# Recognition of the Phosphocarrier Protein HPr by a Helical Minibinder

The site on HPr, a phosphocarrier protein from Mycoplasmatota, posed a problem of mixed chemistry. Exposed hydrocarbon lay beside basic side chains and small polar groups, so a partner had to cover the former while compensating the latter for any water it displaced. All structures and binding effects described here were computed from models of the interface, and none was measured.

Target sequence: MVTFSGTVIDKLGFHARPASKVAKLAAEFKSEVKIFTGEKSGNAKSIMNIMALGIKSGADFRFEITGEDENEAAKAIKDLIIAEKLILE

Starting sequence of the 89-residue binder: DNNTLSEKTLKKIYKNTKKAKKVLSKISPKAAEKVIRILKKGIKKAKKEPKKSFKAMDDAYFTTFDFLDNIDIPDEKNAKRMDKALNII

The two are predicted to dock like this:
Amino acid sequence: MVTFSGTVIDKLGFHARPASKVAKLAAEFKSEVKIFTGEKSGNAKSIMNIMALGIKSGADFRFEITGEDENEAAKAIKDLIIAEKLILE
Amino acid sequence: DNNTLSEKTLKKIYKNTKKAKKVLSKISPKAAEKVIRILKKGIKKAKKEPKKSFKAMDDAYFTTFDFLDNIDIPDEKNAKRMDKALNII
Repeated sequence: MVTFSGTVIDKLGFHARPASKVAKLAAEFKSEVKIFTGEKSGNAKSIMNIMALGIKSGADFRFEITGEDENEAAKAIKDLIIAEKLILE
Repeated sequence: DNNTLSEKTLKKIYKNTKKAKKVLSKISPKAAEKVIRILKKGIKKAKKEPKKSFKAMDDAYFTTFDFLDNIDIPDEKNAKRMDKALNII
């Protein structure tokens, strides 16, 4: 299992556009990808699961990625959300 | 437990869809009409089958972003409008 955390800097929060890019990328990997905000969690391969967490600007989140390609998935997803300016490096 | 979207959430999605339609209409009235049709159909399905509401909206959002990502936009002004619309959705 690989984990990483971040804080949203996008003024719109973890909204539909970055959620769609994360979900689409995560679906390319065999690993299970879960996203957490506090006690709430969701399947990060689903746009609506991500959006339903209500992760607003300034809120913390954590990914938990488990599977044979977990390291590759974690790096790809982290690079994507940095490139989309959802979080800082 | 419950993978059902609230009516309040679906109303907010619809409001954002209408806002995005106004911006998209400046680029292509046909594209704007297709986007509202796709998302409105997803909302209708979500209301009709609440237990499948997350899947209905996932399908609608994936279809919408796939459609918009494939629109050719050769000028900078309309590219900025598209970016704005994508952030509203």

The binder's third helix supplied most of the starting interface. Phe54, Met57 and Tyr61 gathered around target Met48, with Asp58 hydrogen-bonded alongside, while Phe62 and Phe65 lay against the target helix bearing Arg17 and Lys24. The fourth helix added Leu86 and Asn87. Each mutant was compared with the working design, meaning the best sequence up to that point. Residues belong to the binder unless assigned to the target.

## The surroundings of target Arg17

The first mutant had tryptophan in place of Asp69, and predicted binding was essentially unaffected. The aspartate had formed a salt bridge with target Arg17, whereas the indole lay against target Ser20 and Lys21. The arginine found new hydrogen-bond partners in Asn87 and the backbone of Asp83, which may have offset the lost ion pair. The change was not kept.

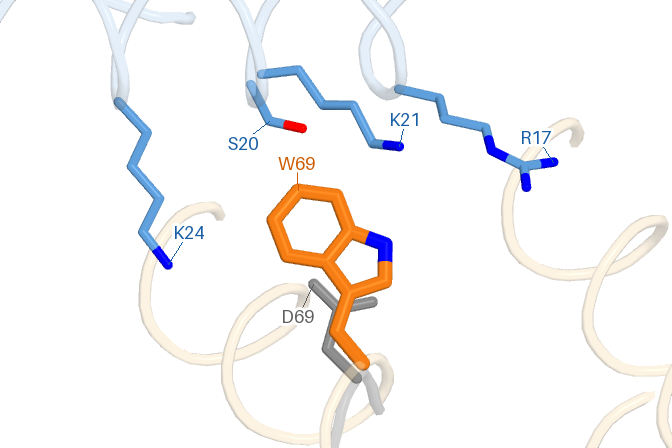
Tryptophan (orange) in place of Asp69 (gray), with target Arg17, Ser20, Lys21 and Lys24 in blue. Throughout, dashed lines are the polar contacts of just the one model drawn; the text goes by what most predictions agree on, which may be fewer bonds.

Lysine in place of Leu86, together with leucine in place of Ile89, rendered the binder more potent in the prediction. Like the leucine before it, Lys86 rested against target Arg17, although it brought a like charge close, and residue 89 still only grazed target Ala16. Asn87 and the Asp83 backbone gained hydrogen bonds to the arginine, and Asp58 closed against target Ile47. These indirect gains may explain the result, but neither change could be credited alone. This mutant became the working design.

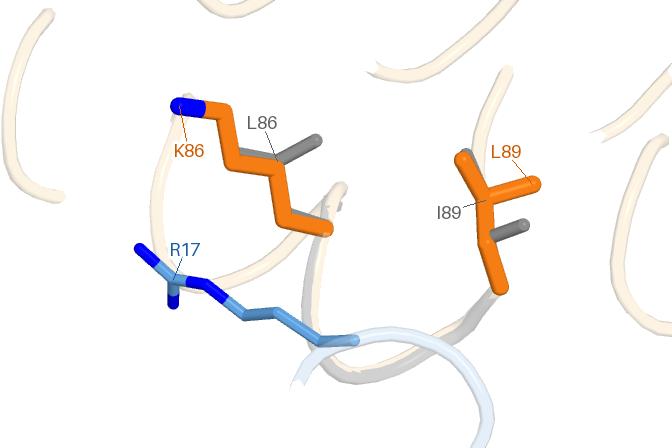
Lysine in place of Leu86 and leucine in place of Ile89, with target Arg17.

With glutamine in place of Ile13 and tyrosine in place of Phe54, the binder was predicted to underperform the working design. Tyrosine preserved the ring's contacts with target Met48, Asn49 and Ala52, and residue 13 remained at the fringe of that methionine. Asp58 lost its close fit against target Ile47, but the contacts otherwise explained little.

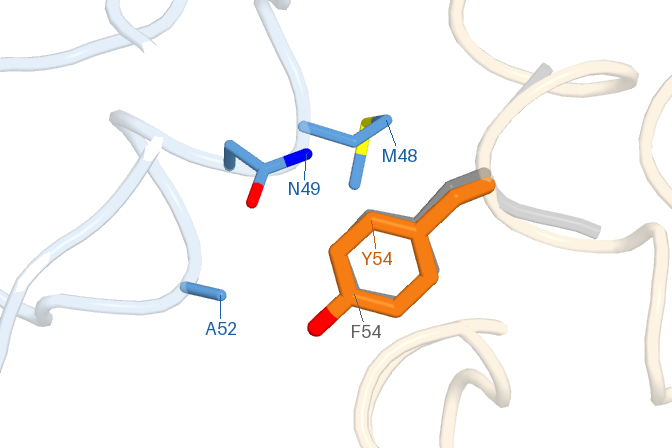
Tyrosine in place of Phe54, with target Met48, Asn49 and Ala52.

Computed affinity with glutamine in place of Lys86 stood about level with that of the working design. The neutral amide removed the like charge and hydrogen-bonded to target Arg17, but the Asp83 backbone lost its own bond to that residue. The exchange was apparently even, and lysine was retained.

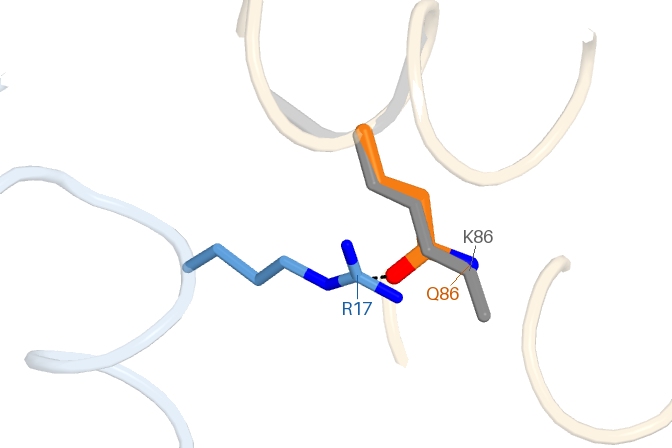
Glutamine in place of Lys86, with target Arg17.

## The target helix from Ala16 to Lys24 and its adjoining loop

Tyrosine in place of Phe65, with isoleucine in place of Leu89, was expected to leave binding about unchanged. The ring still covered target Ala16, Arg17 and Ser20, and it added a hydrogen bond to the arginine's backbone. Residue 89 stayed marginal. A hydroxyl must shed water to form such a bond, which may be why no net benefit appeared. Neither change was adopted.

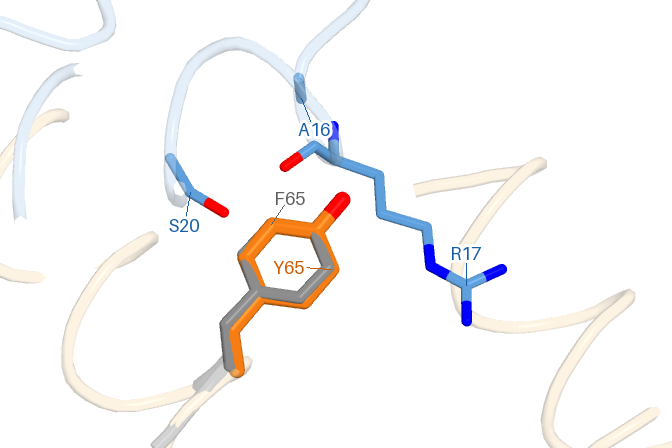
Tyrosine in place of Phe65, with target Ala16, Arg17 and Ser20.

The mutant with leucine in place of Phe62 and phenylalanine in place of Lys86 was a weaker predicted binder than the working design. Phe62 had spanned target Ala23, Lys24 and Ile47, but leucine reached only the last. Phe86 still lay against target Arg17, which paired with Asp69 and gave up its bonds to Asn87 and Asp83, including a salt bridge to the latter. Either disturbance could have been responsible.

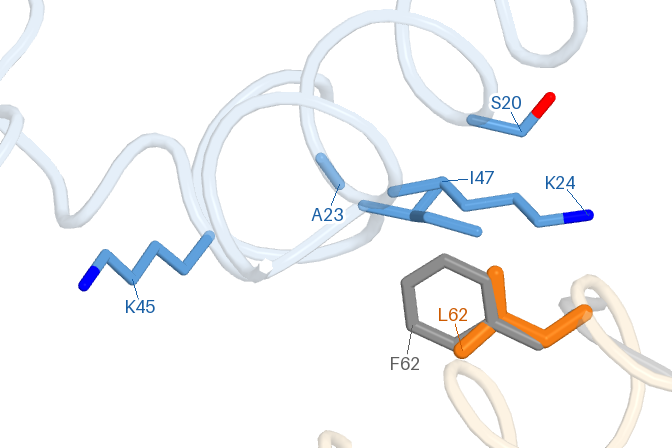
Leucine in place of Phe62, with target residues including Ala23, Lys24 and Ile47.

Leucine in place of Asn87 was examined next, and modelled binding was greatly diminished. The asparagine had fitted against target Leu12 and His15 while hydrogen-bonding to target Arg17. Leucine, similar in size but nonpolar, kept only the first contact, and the arginine again left Asp83 for Asp69. The amide thus seemed to help organize a polar network.

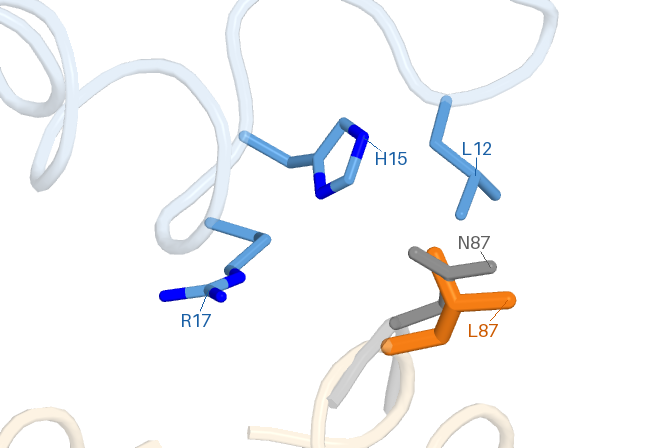
Leucine in place of Asn87, with target Leu12, His15 and Arg17.

## Target Ser46 to Met48, and Arg17 across the site

Tryptophan in place of Asp58, combined with leucine in place of Phe65, left the binder far less potent by prediction. Asp58 had hydrogen-bonded to target Ser46 and to the backbone of target Ile47 and Met48, an arrangement suited to a carboxylate at the start of a helix. A bulky indole could hardly reproduce it, and leucine offered less surface than Phe65. The mutant could not be placed reliably on HPr, however, so both explanations remained inferences.

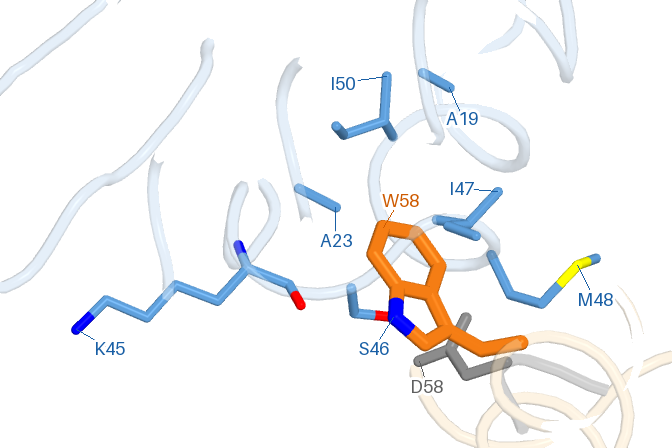
Tryptophan in place of Asp58, laid onto the earlier design's pose, with target residues including Ser46, Ile47 and Met48.

With methionine in place of Phe54 and valine in place of Lys86, the modelled binder fell far short of the working design. Methionine retained contact with target Met48 but not with target Asn49 or Ala52, while valine stayed against target Arg17. Elsewhere, Asp58 eased away from target Ile47, Tyr61 left target Ala16, and the Asp83 backbone bond disappeared. This widespread loosening could not be assigned to either change.

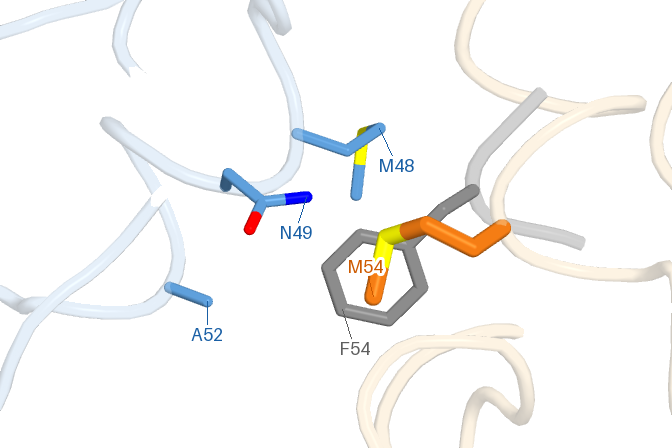
Methionine in place of Phe54, with target Met48, Asn49 and Ala52.

Predicted affinity with aspartate in place of Lys86 stood below that of the working design. A salt bridge to target Arg17 replaced the like-charge contact, and Asp69 also paired with the arginine, but Asp83 and Asn87 lost their bonds to it. The way the arginine was held apparently mattered more than simple charge complementarity.

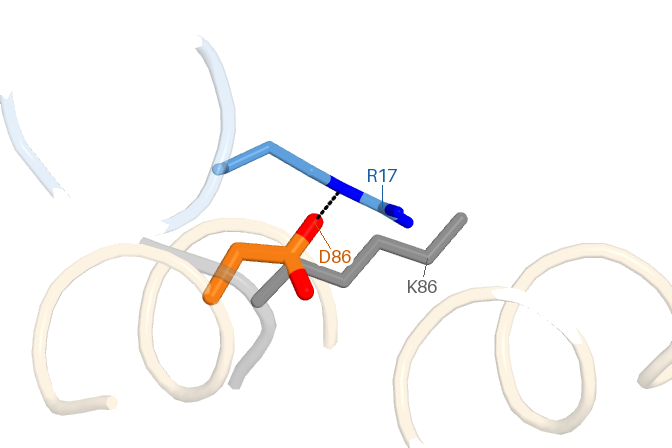
Aspartate in place of Lys86, with target Arg17.

Threonine in place of Asp58 was expected to weaken binding severely. It kept hydrogen bonds to target Ser46 and the backbone of target Met48, but lost the bond to the backbone of target Ile47 and the snug fit against all three. A short, neutral, branched side chain seemed a poor substitute for the carboxylate.

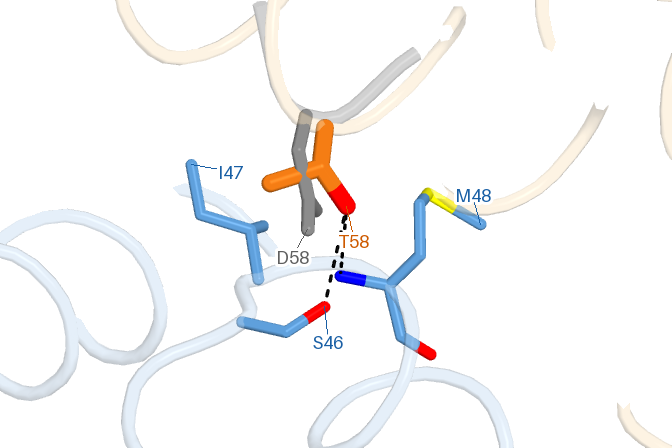
Threonine in place of Asp58, with target Ser46, Ile47 and Met48.

## The binder's aromatic face and C-terminus

The mutant with tyrosine in place of Phe54 and leucine in place of Met57 was much like the working design in predicted binding. Tyrosine again covered target Met48, Asn49 and Ala52, and leucine took over the nonpolar contact with target Met48. These conservative changes preserved the contacts and were not carried forward.

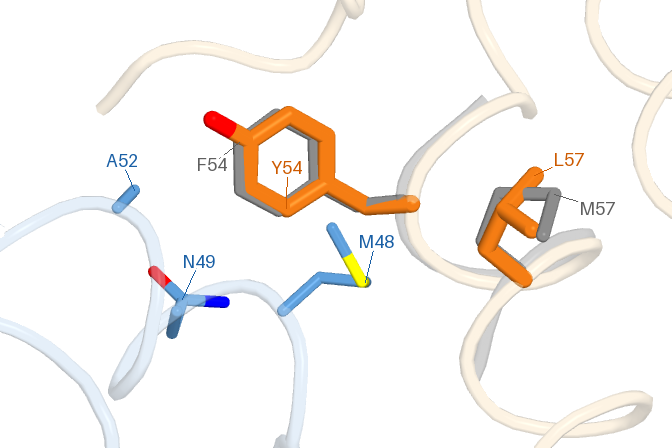
Tyrosine in place of Phe54 and leucine in place of Met57, with target Met48, Asn49 and Ala52.

Tyrosine in place of Phe54 was then examined with aspartate in place of Asn87, and computed binding was diminished. Both residues kept their neighbors, and the hydrogen bond from position 87 to target Arg17 became a salt bridge, while Asp58 fitted less closely against target Ile47. Since tyrosine had been tolerated in the preceding mutant, the cost of desolvating Asp87 was a plausible cause, though it was not isolated.

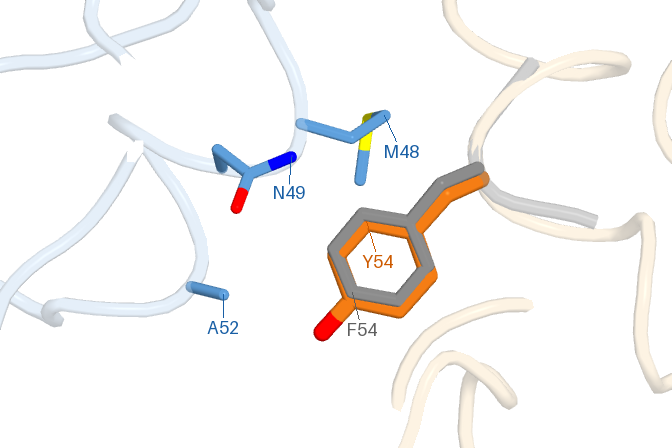
Tyrosine in place of Phe54, shown with Met48, Asn49 and Ala52 of the target.

Isoleucine in place of Phe62 and tryptophan in place of Phe65 together made the binder less potent in the model. Tryptophan maintained the old ring's contacts and added a hydrogen bond to target Ser20. Isoleucine, however, left target Ala23 and Lys24 and scarcely reached target Ile47, and Asp66 lost its salt bridge to that lysine. The losses around position 62 probably outweighed any gain.

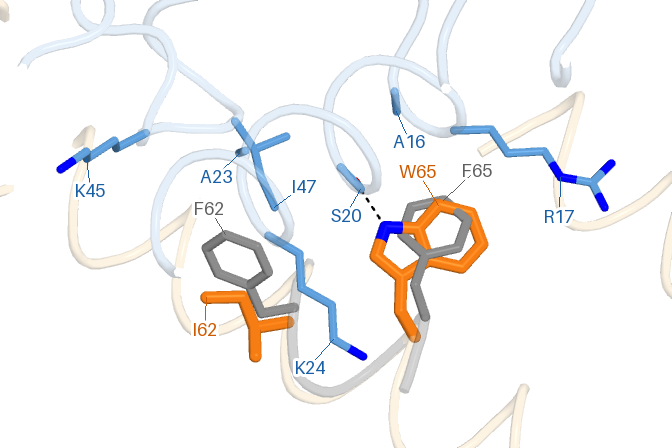
Isoleucine in place of Phe62 and tryptophan in place of Phe65, with target residues including Ser20, Ala23, Lys24 and Ile47.

With lysine in place of Leu89, the binder was predicted to trail the working design by a wide margin. The terminal leucine had only brushed target Ala16, and lysine touched target Leu12 and His15 just as lightly. Asn87 lost contact with target Leu12, and the Asp83 backbone released target Arg17. The added charge may have unsettled the end of the fourth helix, although the direct contacts hardly accounted for so large an effect.

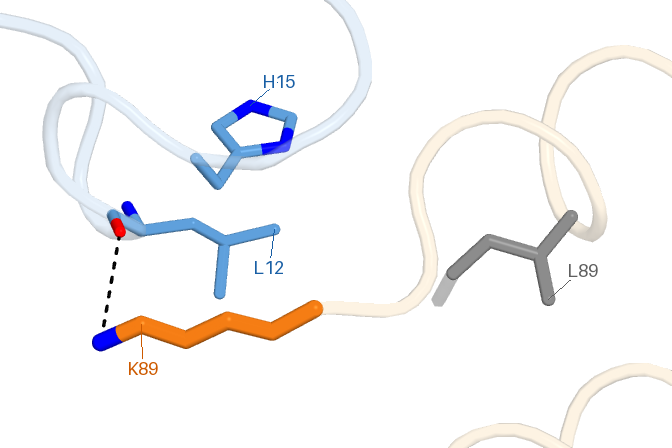
Lysine in place of Leu89, with the old binder laid onto the new pose beside target Leu12 and His15.

Modelled affinity with leucine in place of Phe62 and aspartate in place of Lys86 stood far below that of the working design. Leucine again reached only target Ile47. Target Arg17 paired with Asp86 and Asp69 at the expense of Asp83, and Phe54 slipped from target Ala52. The decline exceeded that with Asp86 alone, supporting a contribution from the Phe62 ring.

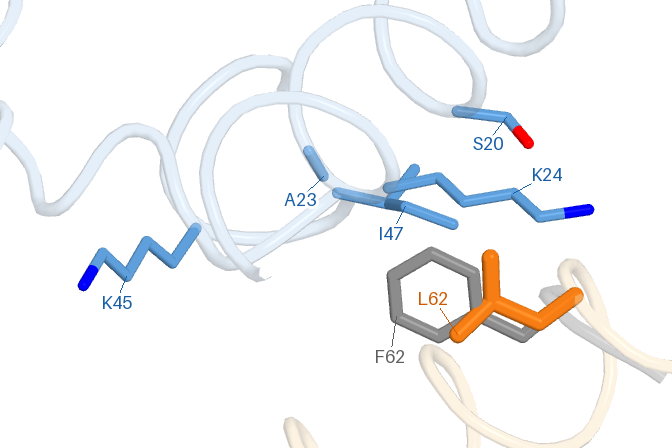
Leucine in place of Phe62, with target Ser20, Ala23, Lys24, Lys45 and Ile47.

## The rim at target Met48 and Asn49

Alanine in place of Phe54 was expected to strengthen binding. The methyl group only skimmed target Met48 and Asn49, where the ring had made full contact. However, Asn2 now settled against target Asn49 and hydrogen-bonded to it through its own backbone, while Ile13 closed on target Met48. Removing the ring apparently let the binder's N-terminal region approach. This mutant became the working design.

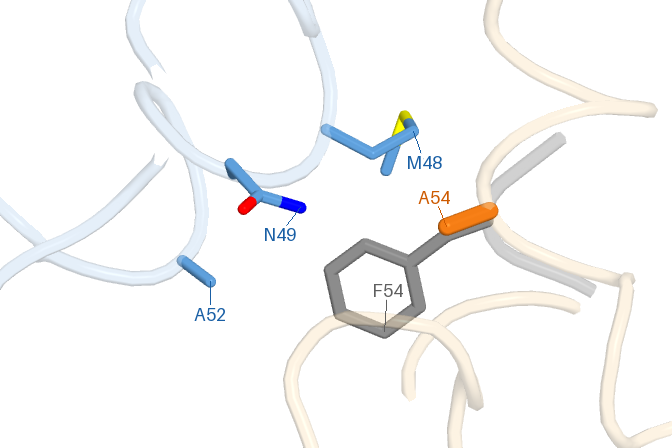
Alanine in place of Phe54, with target Met48, Asn49 and Ala52.

The mutant with isoleucine in place of Asp58 was a far weaker predicted binder than the new working design. Its position on HPr was too uncertain for contacts to be assigned. Presumably a hydrocarbon side chain left target Ser46 and the adjacent backbone amides without the partner that aspartate had provided.

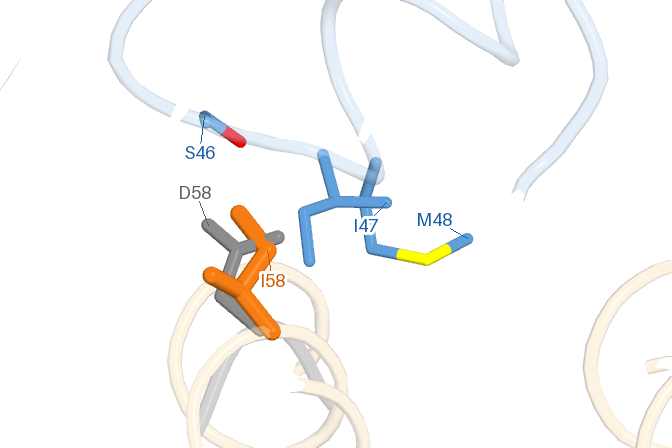
Isoleucine in place of Asp58, laid onto the earlier design's pose, with target Ser46, Ile47 and Met48.

When lysine in place of Ala54 was examined, predicted binding was diminished. The longer side chain lay along target Met48 and hydrogen-bonded to target Asn49, but the contacts made by Asn2 and Ile13 vanished. As with phenylalanine, direct contact from position 54 seemed to exclude more useful interactions.

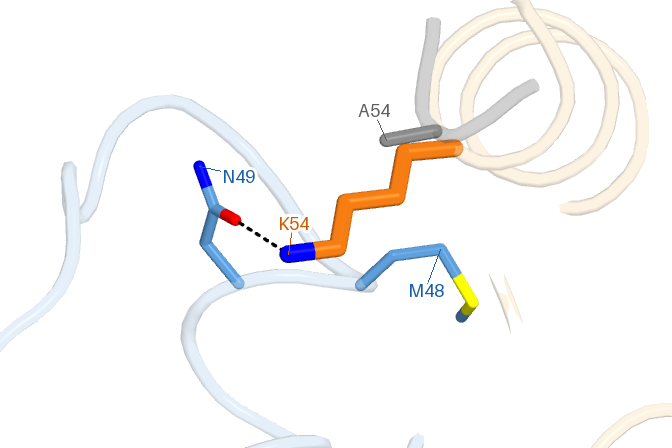
Lysine in place of Ala54, with target Met48 and Asn49.

## The interface as a whole

The best design carried alanine in place of Phe54, lysine in place of Leu86 and leucine in place of Ile89. Its predicted binding was far better than that of the starting design, and its interface was modelled with confidence.

Final sequence: DNNTLSEKTLKKIYKNTKKAKKVLSKISPKAAEKVIRILKKGIKKAKKEPKKSAKAMDDAYFTTFDFLDNIDIPDEKNAKRMDKAKNIL

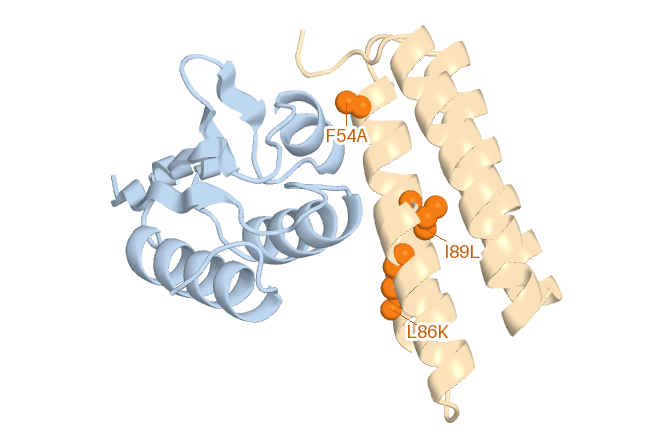
The final complex, with the target in pale blue, the binder in pale orange and side chains that differ from the start as orange spheres.

The predictions strongly favored aspartate at position 58, facing target Ser46 and the backbone of target Ile47 and Met48. Around it they favored nonpolar cover for target Met48 from Leu5, Ile13, Met57 and Tyr61, with a small residue at 54 to leave room. Phenylalanine was preferred at 62, beside the salt bridge from Asp66 to target Lys24, whereas either phenylalanine or tyrosine appeared acceptable at 65.

Near target Arg17, the models favored a neutral amide at 87, lysine or glutamine at 86, an intact salt bridge from Asp83, and an aliphatic residue at 89. They disfavored every replacement tried for Asp58, as well as leucine at 87, aspartate at 86, lysine at 54 or 89, and mutants with aliphatic residues at 62. An added hydrogen bond or ion pair brought no predicted advantage when it displaced interactions already in place.